Biochemist: An exposed isoleucine on a helix marks this site on the polymerase beta nucleotidyltransferase domain-containing protein from Marinitoga.

The target sequence: MRINEIWNKKKLRKDLIKIFSNNKKIKKVVLFGSRAKENFKNGSDIDIALYGEVLNINDIVSIQVEIEKLEIPYGIDLIIYNKIDSKELKEHIDRVGKILYKRD

The starting nanobody: QVQLVESGGGLVQPGGSLRLSCAASGIFFRYLDVGWYRQAPGKQRELVARSTRDGSTEYADSVKGRFTISRDNDKSTVYLQMNSLKPEDTAVYYCNIAYRARYPGLAIESWGQGTQVTVSS

A model of the two together, with the target as the first chain:
């Protein structure tokens, strides 16, 4: 359960929240993961859905830079929620995702 | 969005060479797939060459051995060296940058305006 591993690592959660909160375009961040990987291949172990208007490719790249500085042993993919075309993927995120950060 | 500026196109004789450049202002290339597509009149846009973020390259079969893609992440610039040009290479060439998620079909892309390459005697 990769999402539960992150949730149990208090320092990692704190560092991630700091990164996402620094981008004021982001209104909510949801962690979710694929359960399709049974082996530890190089690839995404953790998928992160970003909620917010006007998020663009530069926002994603900037966030990826900051995440890489954490040097964590997980591959991370960033996805902009409102740009997802797949209804099935959105429903999956809504069902199993865990809110990491929400801006008030 | 990000601005992509292509350069290096033009008119060249068959067998000649051109070097295309695409500079992206305001973005780090390190986490992006970058590449070149082309579109000839009446045809669909097709991949020519791609440099993936992990360092691998892909080429259309029609250009293998003649074209070489390279990238300079520090300058946020991608290049296409085109050698042994043929009339069939005549097209508008487009620069593309993409953040590709692991999920199929999920990419956030940006495109240049295109640069014309014409191979004619």
């Amino acid at each position: 359960m990769r999402i539960n591993e992150i949730w149990n690592k208090k320092k990692l959660r704190k560092d991630l929240i700091k990164i996402f909160s620094n981008n004021k375009k982001i209104k909510k961040v949801v962690l979710f993961g694929s359960r399709a990987k049974e082996n530890f291949k190089n690839g995404s172990d953790i998928d992160i859905a970003l909620y917010g208007e006007v998020l663009n490719i530069n926002d994603i790249v900037s966030i990826q830079v900051e995440i890489e500085k954490l040097e964590i042993p997980y591959g991370i993919d960033l996805i902009i929620y409102n740009k997802i075309d797949s209804k099935e993927l959105k429903e999956h995120i809504d069902r199993v995702g865990k809110i990491l950060y929400k801006r008030d | 969005q990000v601005q992509l500026v292509e350069s290096g196109g033009g008119l060249v004789q068959p067998g000649g060479s051109l070097r295309l450049s695409c500079a992206a202002s305001g973005i780090f290339f390190r986490y992006l797939d970058v590449g070149w597509y082309r579109q000839a009149p009446g045809k669909q846009r097709e991949l020519v060459a791609r440099s993936t973020r992990d360092g691998s390259t892909e080429y259309a079969d029609s250009v293998k051995g003649r074209f070489t893609i390279s990238r300079d992440n520090d300058k946020s610039t991608v290049y296409l060296q085109m050698n042994s040009l043929k009339p069939e290479d005549t097209a508008v060439y487009y620069c593309n940058i993409a953040y590709r998620a692991r999920y199929p079909g999920l990419a956030i892309e940006s495109w240049g305006q295109g640069t014309q390459v014409t191979v004619s005697s």

How do they meet?

Structural biologist: Every structure and outcome here is computed, and none is measured. With both chains numbered sequentially, that isoleucine is target Ile57. The nanobody's CDR1 lies along its helix, out to Glu68, while CDR3 reaches the target strands carrying Asp47, Asp77 and Ile79.

Biochemist: What does the nanobody mutant Y31L/I108R do?

Structural biologist: The modelled interface deteriorates sharply, leaving no reliable pose. In CDR1, Tyr31 had hydrogen-bonded to target Glu68, which leucine cannot do. In CDR3, Ile108 lay against target Ile57, Ile60 and Ile80, probably poor surroundings for a charge.

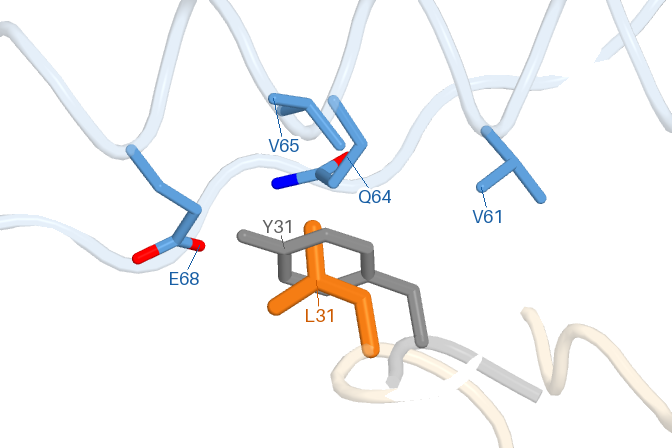
Y31L beside target Val61, Gln64, Val65 and Glu68, with the old side chain gray, the new one orange and target residues blue. Each close-up shows one of several predicted models, with close polar atoms joined by dashes; the discussion ignores those that don't recur across predictions.

Biochemist: And R102K/G105S, in CDR3?

Structural biologist: Predicted binding is stronger, so this becomes the parent sequence. Arg102 sat near a like charge, target Lys37, whereas Lys102 forms a salt bridge with target Asp45. Gly105 had no lasting contact, but Ser105 meets target Ile79, Lys83 and Ile84, and its backbone hydrogen-bonds to Asp85. Either edit could be responsible.

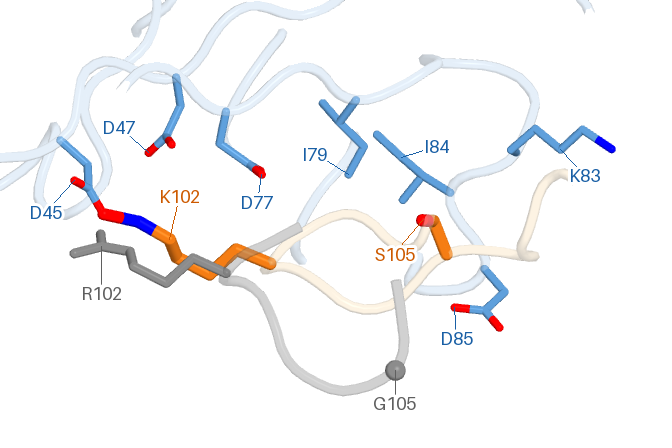
R102K/G105S with target Asp45, Asp77, Ile79 and Asp85.

Biochemist: What about K102R/S105F?

Structural biologist: It is expected to reduce affinity greatly. Arg102 finds a salt bridge with target Asp47 in place of Asp45, but Phe105 loses serine's contacts, and binder Leu106 loses its backbone hydrogen bond to target Lys83. The ring may be too bulky for this stretch of loop.

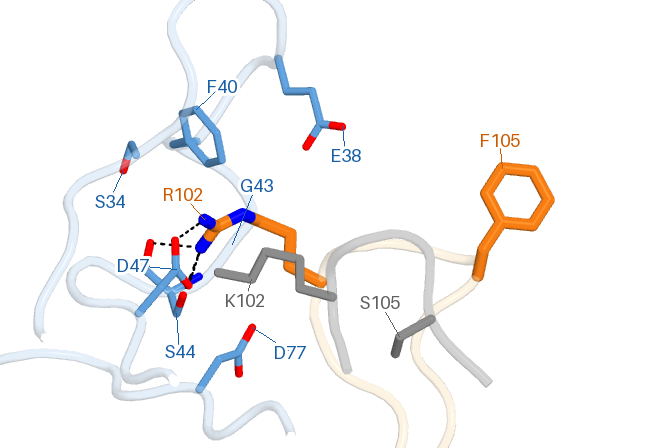
K102R/S105F with target Ser34, Phe40, Asp47 and Asp77.

Biochemist: How does F28A/E58I fare?

Structural biologist: The modelled interface improves, and both edits join the parent sequence. In CDR1, Phe28 only grazed target Val61 and Val65, and alanine still brushes Val61. Binder position 58, in CDR2, has no persistent contact either way, so the contacts don't explain the gain.

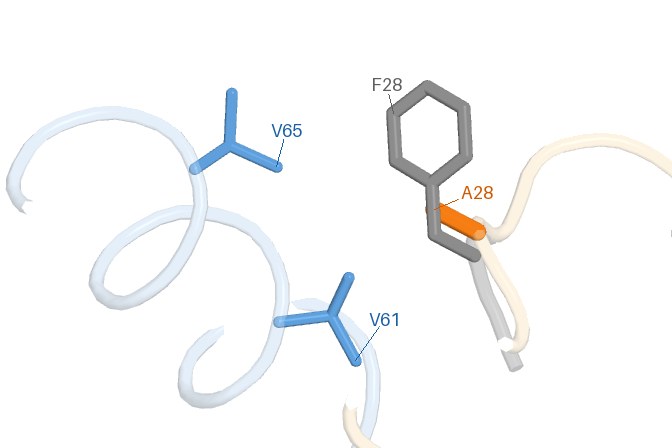
F28A near target Val61 and Val65.

Biochemist: And Y31L/Y99F?

Structural biologist: This pair is predicted to be very harmful. Leu31 touches target Val61 and Gln64 but gives up the hydrogen bond to Glu68. In CDR3, Phe99 lacks the hydroxyl that bonded to target Leu78's backbone. Losing these polar links together may be costly in this setting.

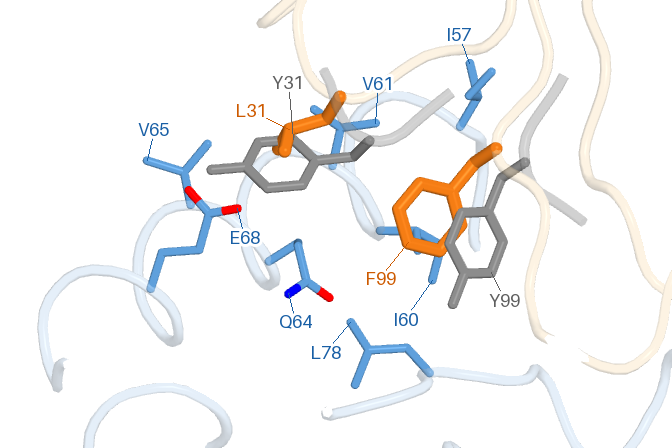
Y31L/Y99F with target Ile60, Gln64, Glu68 and Leu78.

Biochemist: What happens with Y31L/I108V?

Structural biologist: Predicted binding is weaker. Leu31 again forgoes the bond to target Glu68, while the shorter Val108 keeps target Ile57, Ile80 and Lys83 but loses Asn56. The setback is smaller than with Y31L/I108R, suggesting that valine suits this greasy patch better than arginine, though the parent sequences differ.

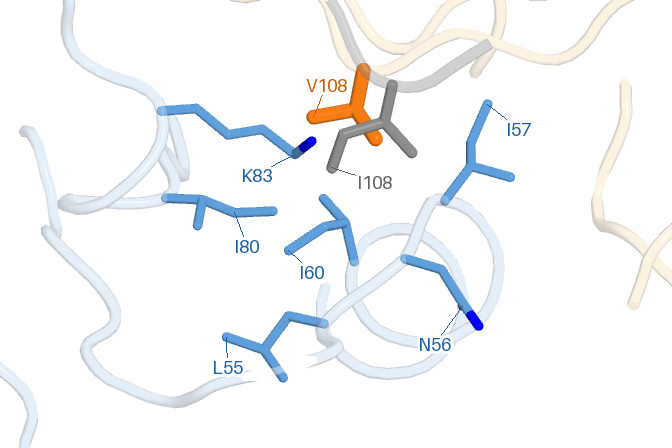
I108V with target Asn56, Ile57, Ile80 and Lys83.

Biochemist: How about I27L/R30Y/Y31I/K102R?

Structural biologist: The modelled interface deteriorates. In CDR1, Leu27 loses target Ile57, Tyr30 trades the Glu68 salt bridge for contact with Val65, and Ile31 cannot hydrogen-bond to Glu68. Arg102 pairs with target Asp47 and Asp77, but that apparently fails to offset the losses along the helix.

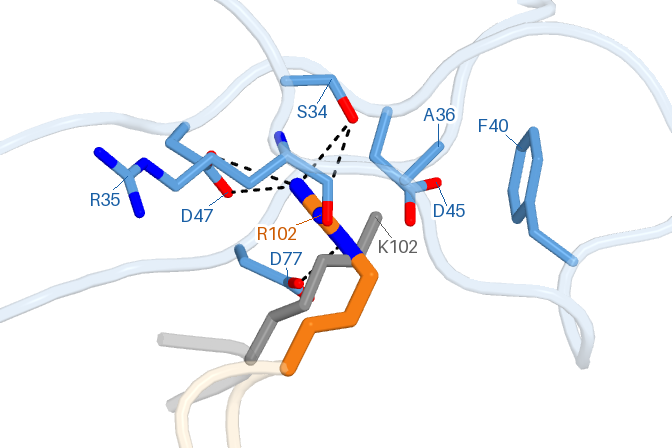
K102R with target Ser34, Asp45, Asp47 and Asp77.

Biochemist: And R30K/Y31H/A101M/I108W?

Structural biologist: A large drop in affinity is expected. Lys30 and His31 preserve the links to target Glu68, and Met101 adds target Asp77 to its Ile79 contact. However, Trp108 retains only target Ile57, and the pose shifts, pulling binder Leu32 and Ile97 off that residue. The added bulk in CDR3 is a plausible cause.

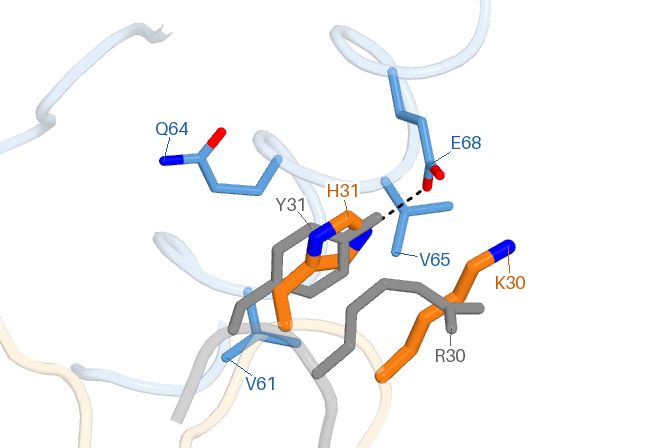
R30K/Y31H with target Gln64, Val65 and Glu68.

Biochemist: What comes of A28T/R53K/I97V/A98T?

Structural biologist: The combination is predicted to be harmful. In CDR2, Arg53 had formed a salt bridge with target Asp77, which the shorter lysine misses. In CDR3, Val97 only skims target Ile57, where isoleucine fitted closely. Both threonines remain marginal contacts, so the other edits are likelier causes.

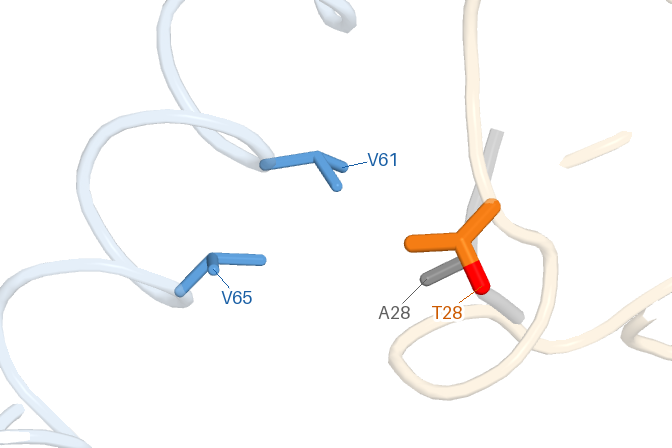
A28T near target Val61 and Val65.

Biochemist: And I27F/R53K?

Structural biologist: Weaker binding is predicted. Phe27 keeps isoleucine's partners, target Ile57, Asn58 and Val61, but Lys53 again misses Asp77, and binder Tyr103 loses target Phe32. Both R53K mutants fare worse, although neither isolates that edit.

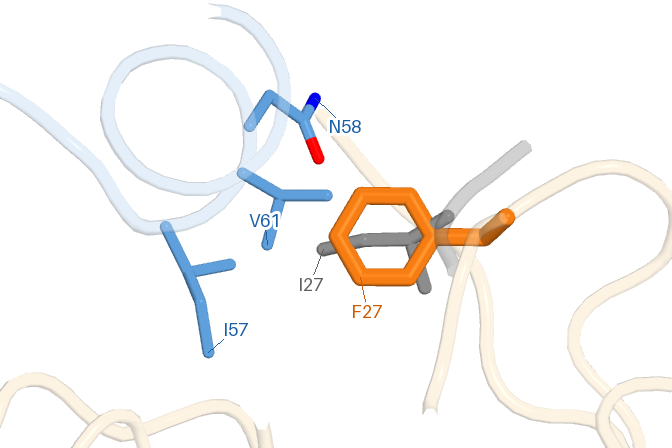
I27F with target Ile57, Asn58 and Val61.

Biochemist: What does R30L/Y31D do?

Structural biologist: It is expected to reduce affinity severely, and no convincing pose emerges. Both original side chains engaged target Glu68. Leucine removes the salt bridge, and aspartate brings a negative charge that probably repels the glutamate.

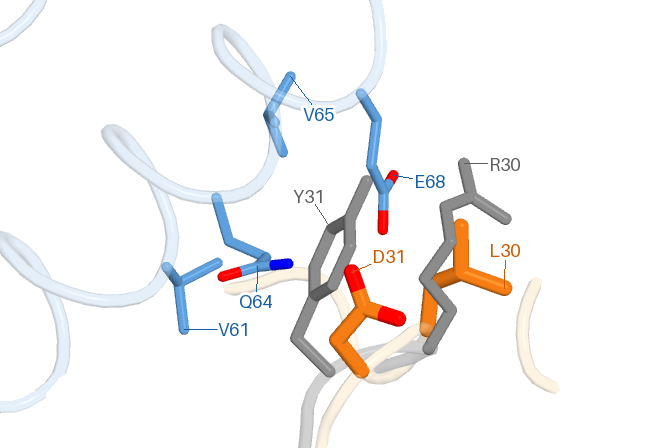
R30L/Y31D with target Gln64, Val65 and Glu68.

Biochemist: How does Y31L/P104Q compare?

Structural biologist: The modelled interface deteriorates. Leu31 keeps only target Gln64. In CDR3, Gln104 meets target Ile79 and hydrogen-bonds to Ile80's backbone, where proline touched only lightly. Yet binder Arg53 and Lys102 lose their salt bridges, perhaps because proline helped shape the loop.

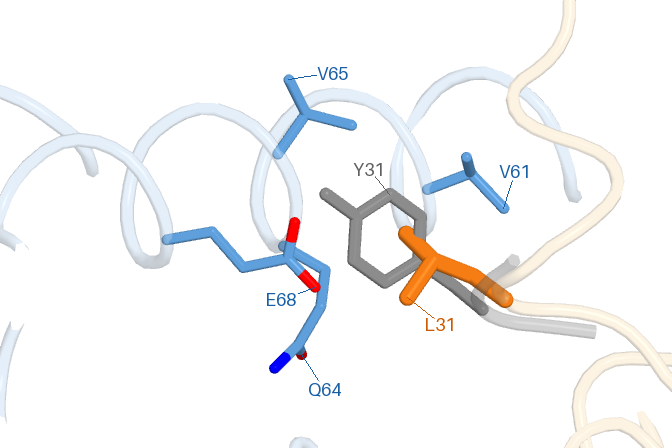
Y31L with target Val61, Gln64, Val65 and Glu68.

Biochemist: And Y99F/Y103L/A107I/I108P, all in CDR3?

Structural biologist: Predicted binding is far weaker, with no dependable pose. Tyr103 had rested against target Phe32, Phe40 and Leu89 while hydrogen-bonding to Asp47, a dual role leucine cannot fill. Phe99 drops a hydroxyl, Ile107 adds bulk near target Lys83, and Pro108 constrains the backbone. Their effects cannot be separated.

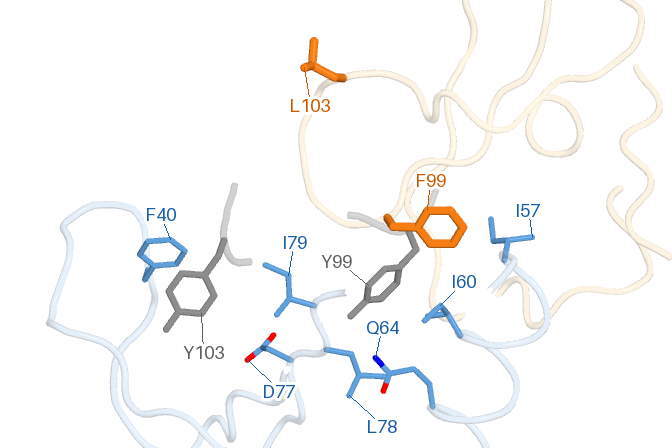
Y99F/Y103L laid onto the parent sequence's pose, with target Phe40, Ile60, Leu78 and Ile79.

Biochemist: What about I27S/Y99M?

Structural biologist: This mutant is predicted to be highly harmful, and its placement is uncertain. Serine removes the hydrocarbon that covered target Ile57 and Val61. Methionine puts a flexible chain where a rigid ring met target Ile60 and Leu78. Either could loosen the fit.

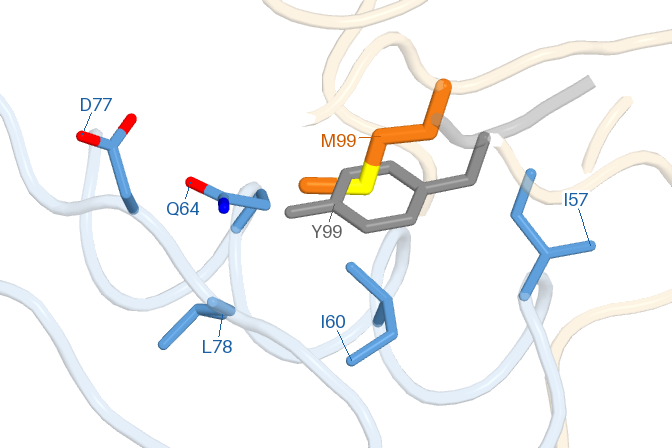
Y99M with target Ile57, Ile60, Gln64 and Leu78.

Biochemist: And Y99F/A101T/L106A/I108V?

Structural biologist: It is expected to enhance affinity and becomes the parent sequence. Phe99 loses the hydrogen bond but nestles among target Ile57, Ile60, Val61, Gln64 and Leu78. Position 101 switches from target Ile79 to Asp77, Ala106 takes up Ile79, and Val108 keeps Ile57 and Lys83. Binder Ser105 gains a backbone-to-backbone bond with target Asp85, while Arg53's salt bridge disappears.

Y99F and I108V each appeared in poorer mutants, so their value may depend on their companions. The smaller side chains perhaps let the loop settle differently.

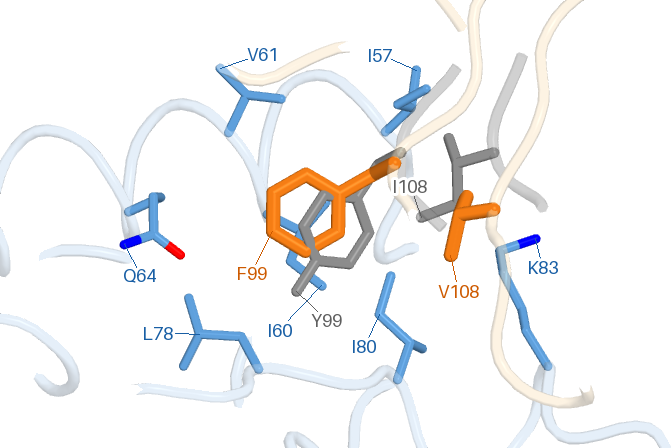
Y99F/I108V with target Ile57, Ile60, Leu78 and Lys83.

Biochemist: What happens with Y31L/V34A?

Structural biologist: The modelled interface improves, and both edits are kept. Tyr31, which in this parent sequence no longer hydrogen-bonds to target Glu68, gives way to a leucine touching only Gln64. Binder position 34, in CDR1, stays off the target, while framework Val2 gains a backbone hydrogen bond to target Asn58. Leucine may cost less once the Glu68 bond is already gone, or Ala34 may adjust the loop; the contacts don't settle it.

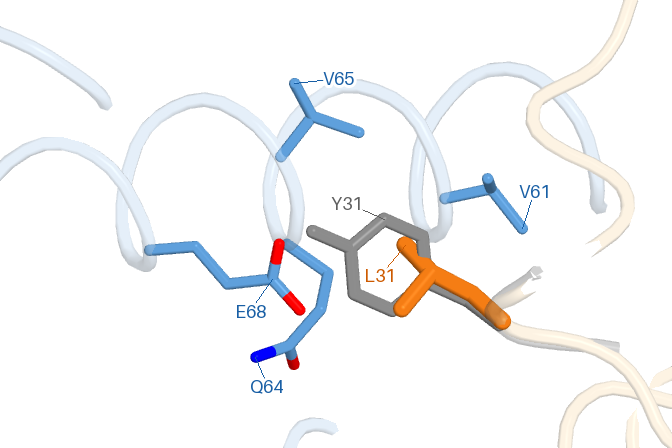
Y31L beside target Val61, Gln64, Val65 and Glu68.

Biochemist: Which design comes out best overall?

Structural biologist: That last mutant, carrying F28A/Y31L/V34A/E58I/Y99F/A101T/R102K/G105S/L106A/I108V relative to the start. Its predicted binding is far stronger than the starting nanobody's, and its interface is modelled with confidence.

Its sequence: QVQLVESGGGLVQPGGSLRLSCAASGIAFRLLDAGWYRQAPGKQRELVARSTRDGSTIYADSVKGRFTISRDNDKSTVYLQMNSLKPEDTAVYYCNIAFRTKYPSAAVESWGQGTQVTVSS

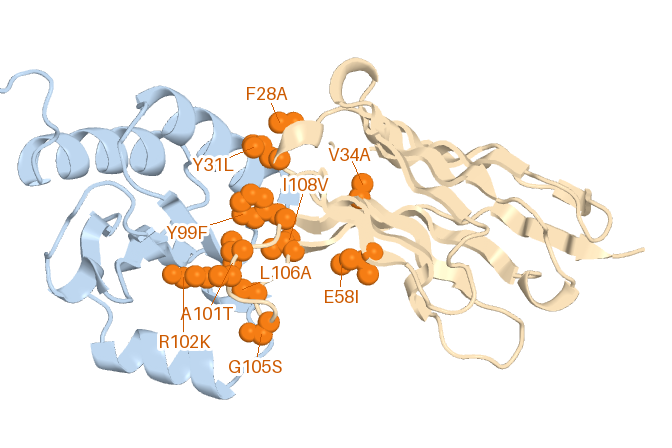
The whole final complex, with the target pale blue, the binder pale orange and side chains that differ from the start as orange spheres.

Biochemist: So what does this target want from a binder?

Structural biologist: The predictions favor aliphatic side chains around target Ile57 and Val61, supplied by binder Ile27, Leu32, Ile97 and Val108, with an aromatic ring at 99 against target Ile60 and Leu78. They favor positive charges on either flank: Arg30 for target Glu68, and Lys102 for target Asp45, Asp47 and Asp77. Binder Tyr103 offers both a ring for target Phe32 and a hydroxyl for Asp47, while small residues at 105 and 106 fit beside target Asp85 and Ile79.

They disfavor mutants with charge, great bulk or proline at 108, a large ring at 105, serine at 27, or an acid facing target Glu68. Dropping the tyrosine hydroxyls at 31 and 99 pays off only in certain combinations. All these preferences come from grouped edits, so each is best judged alongside its neighbours.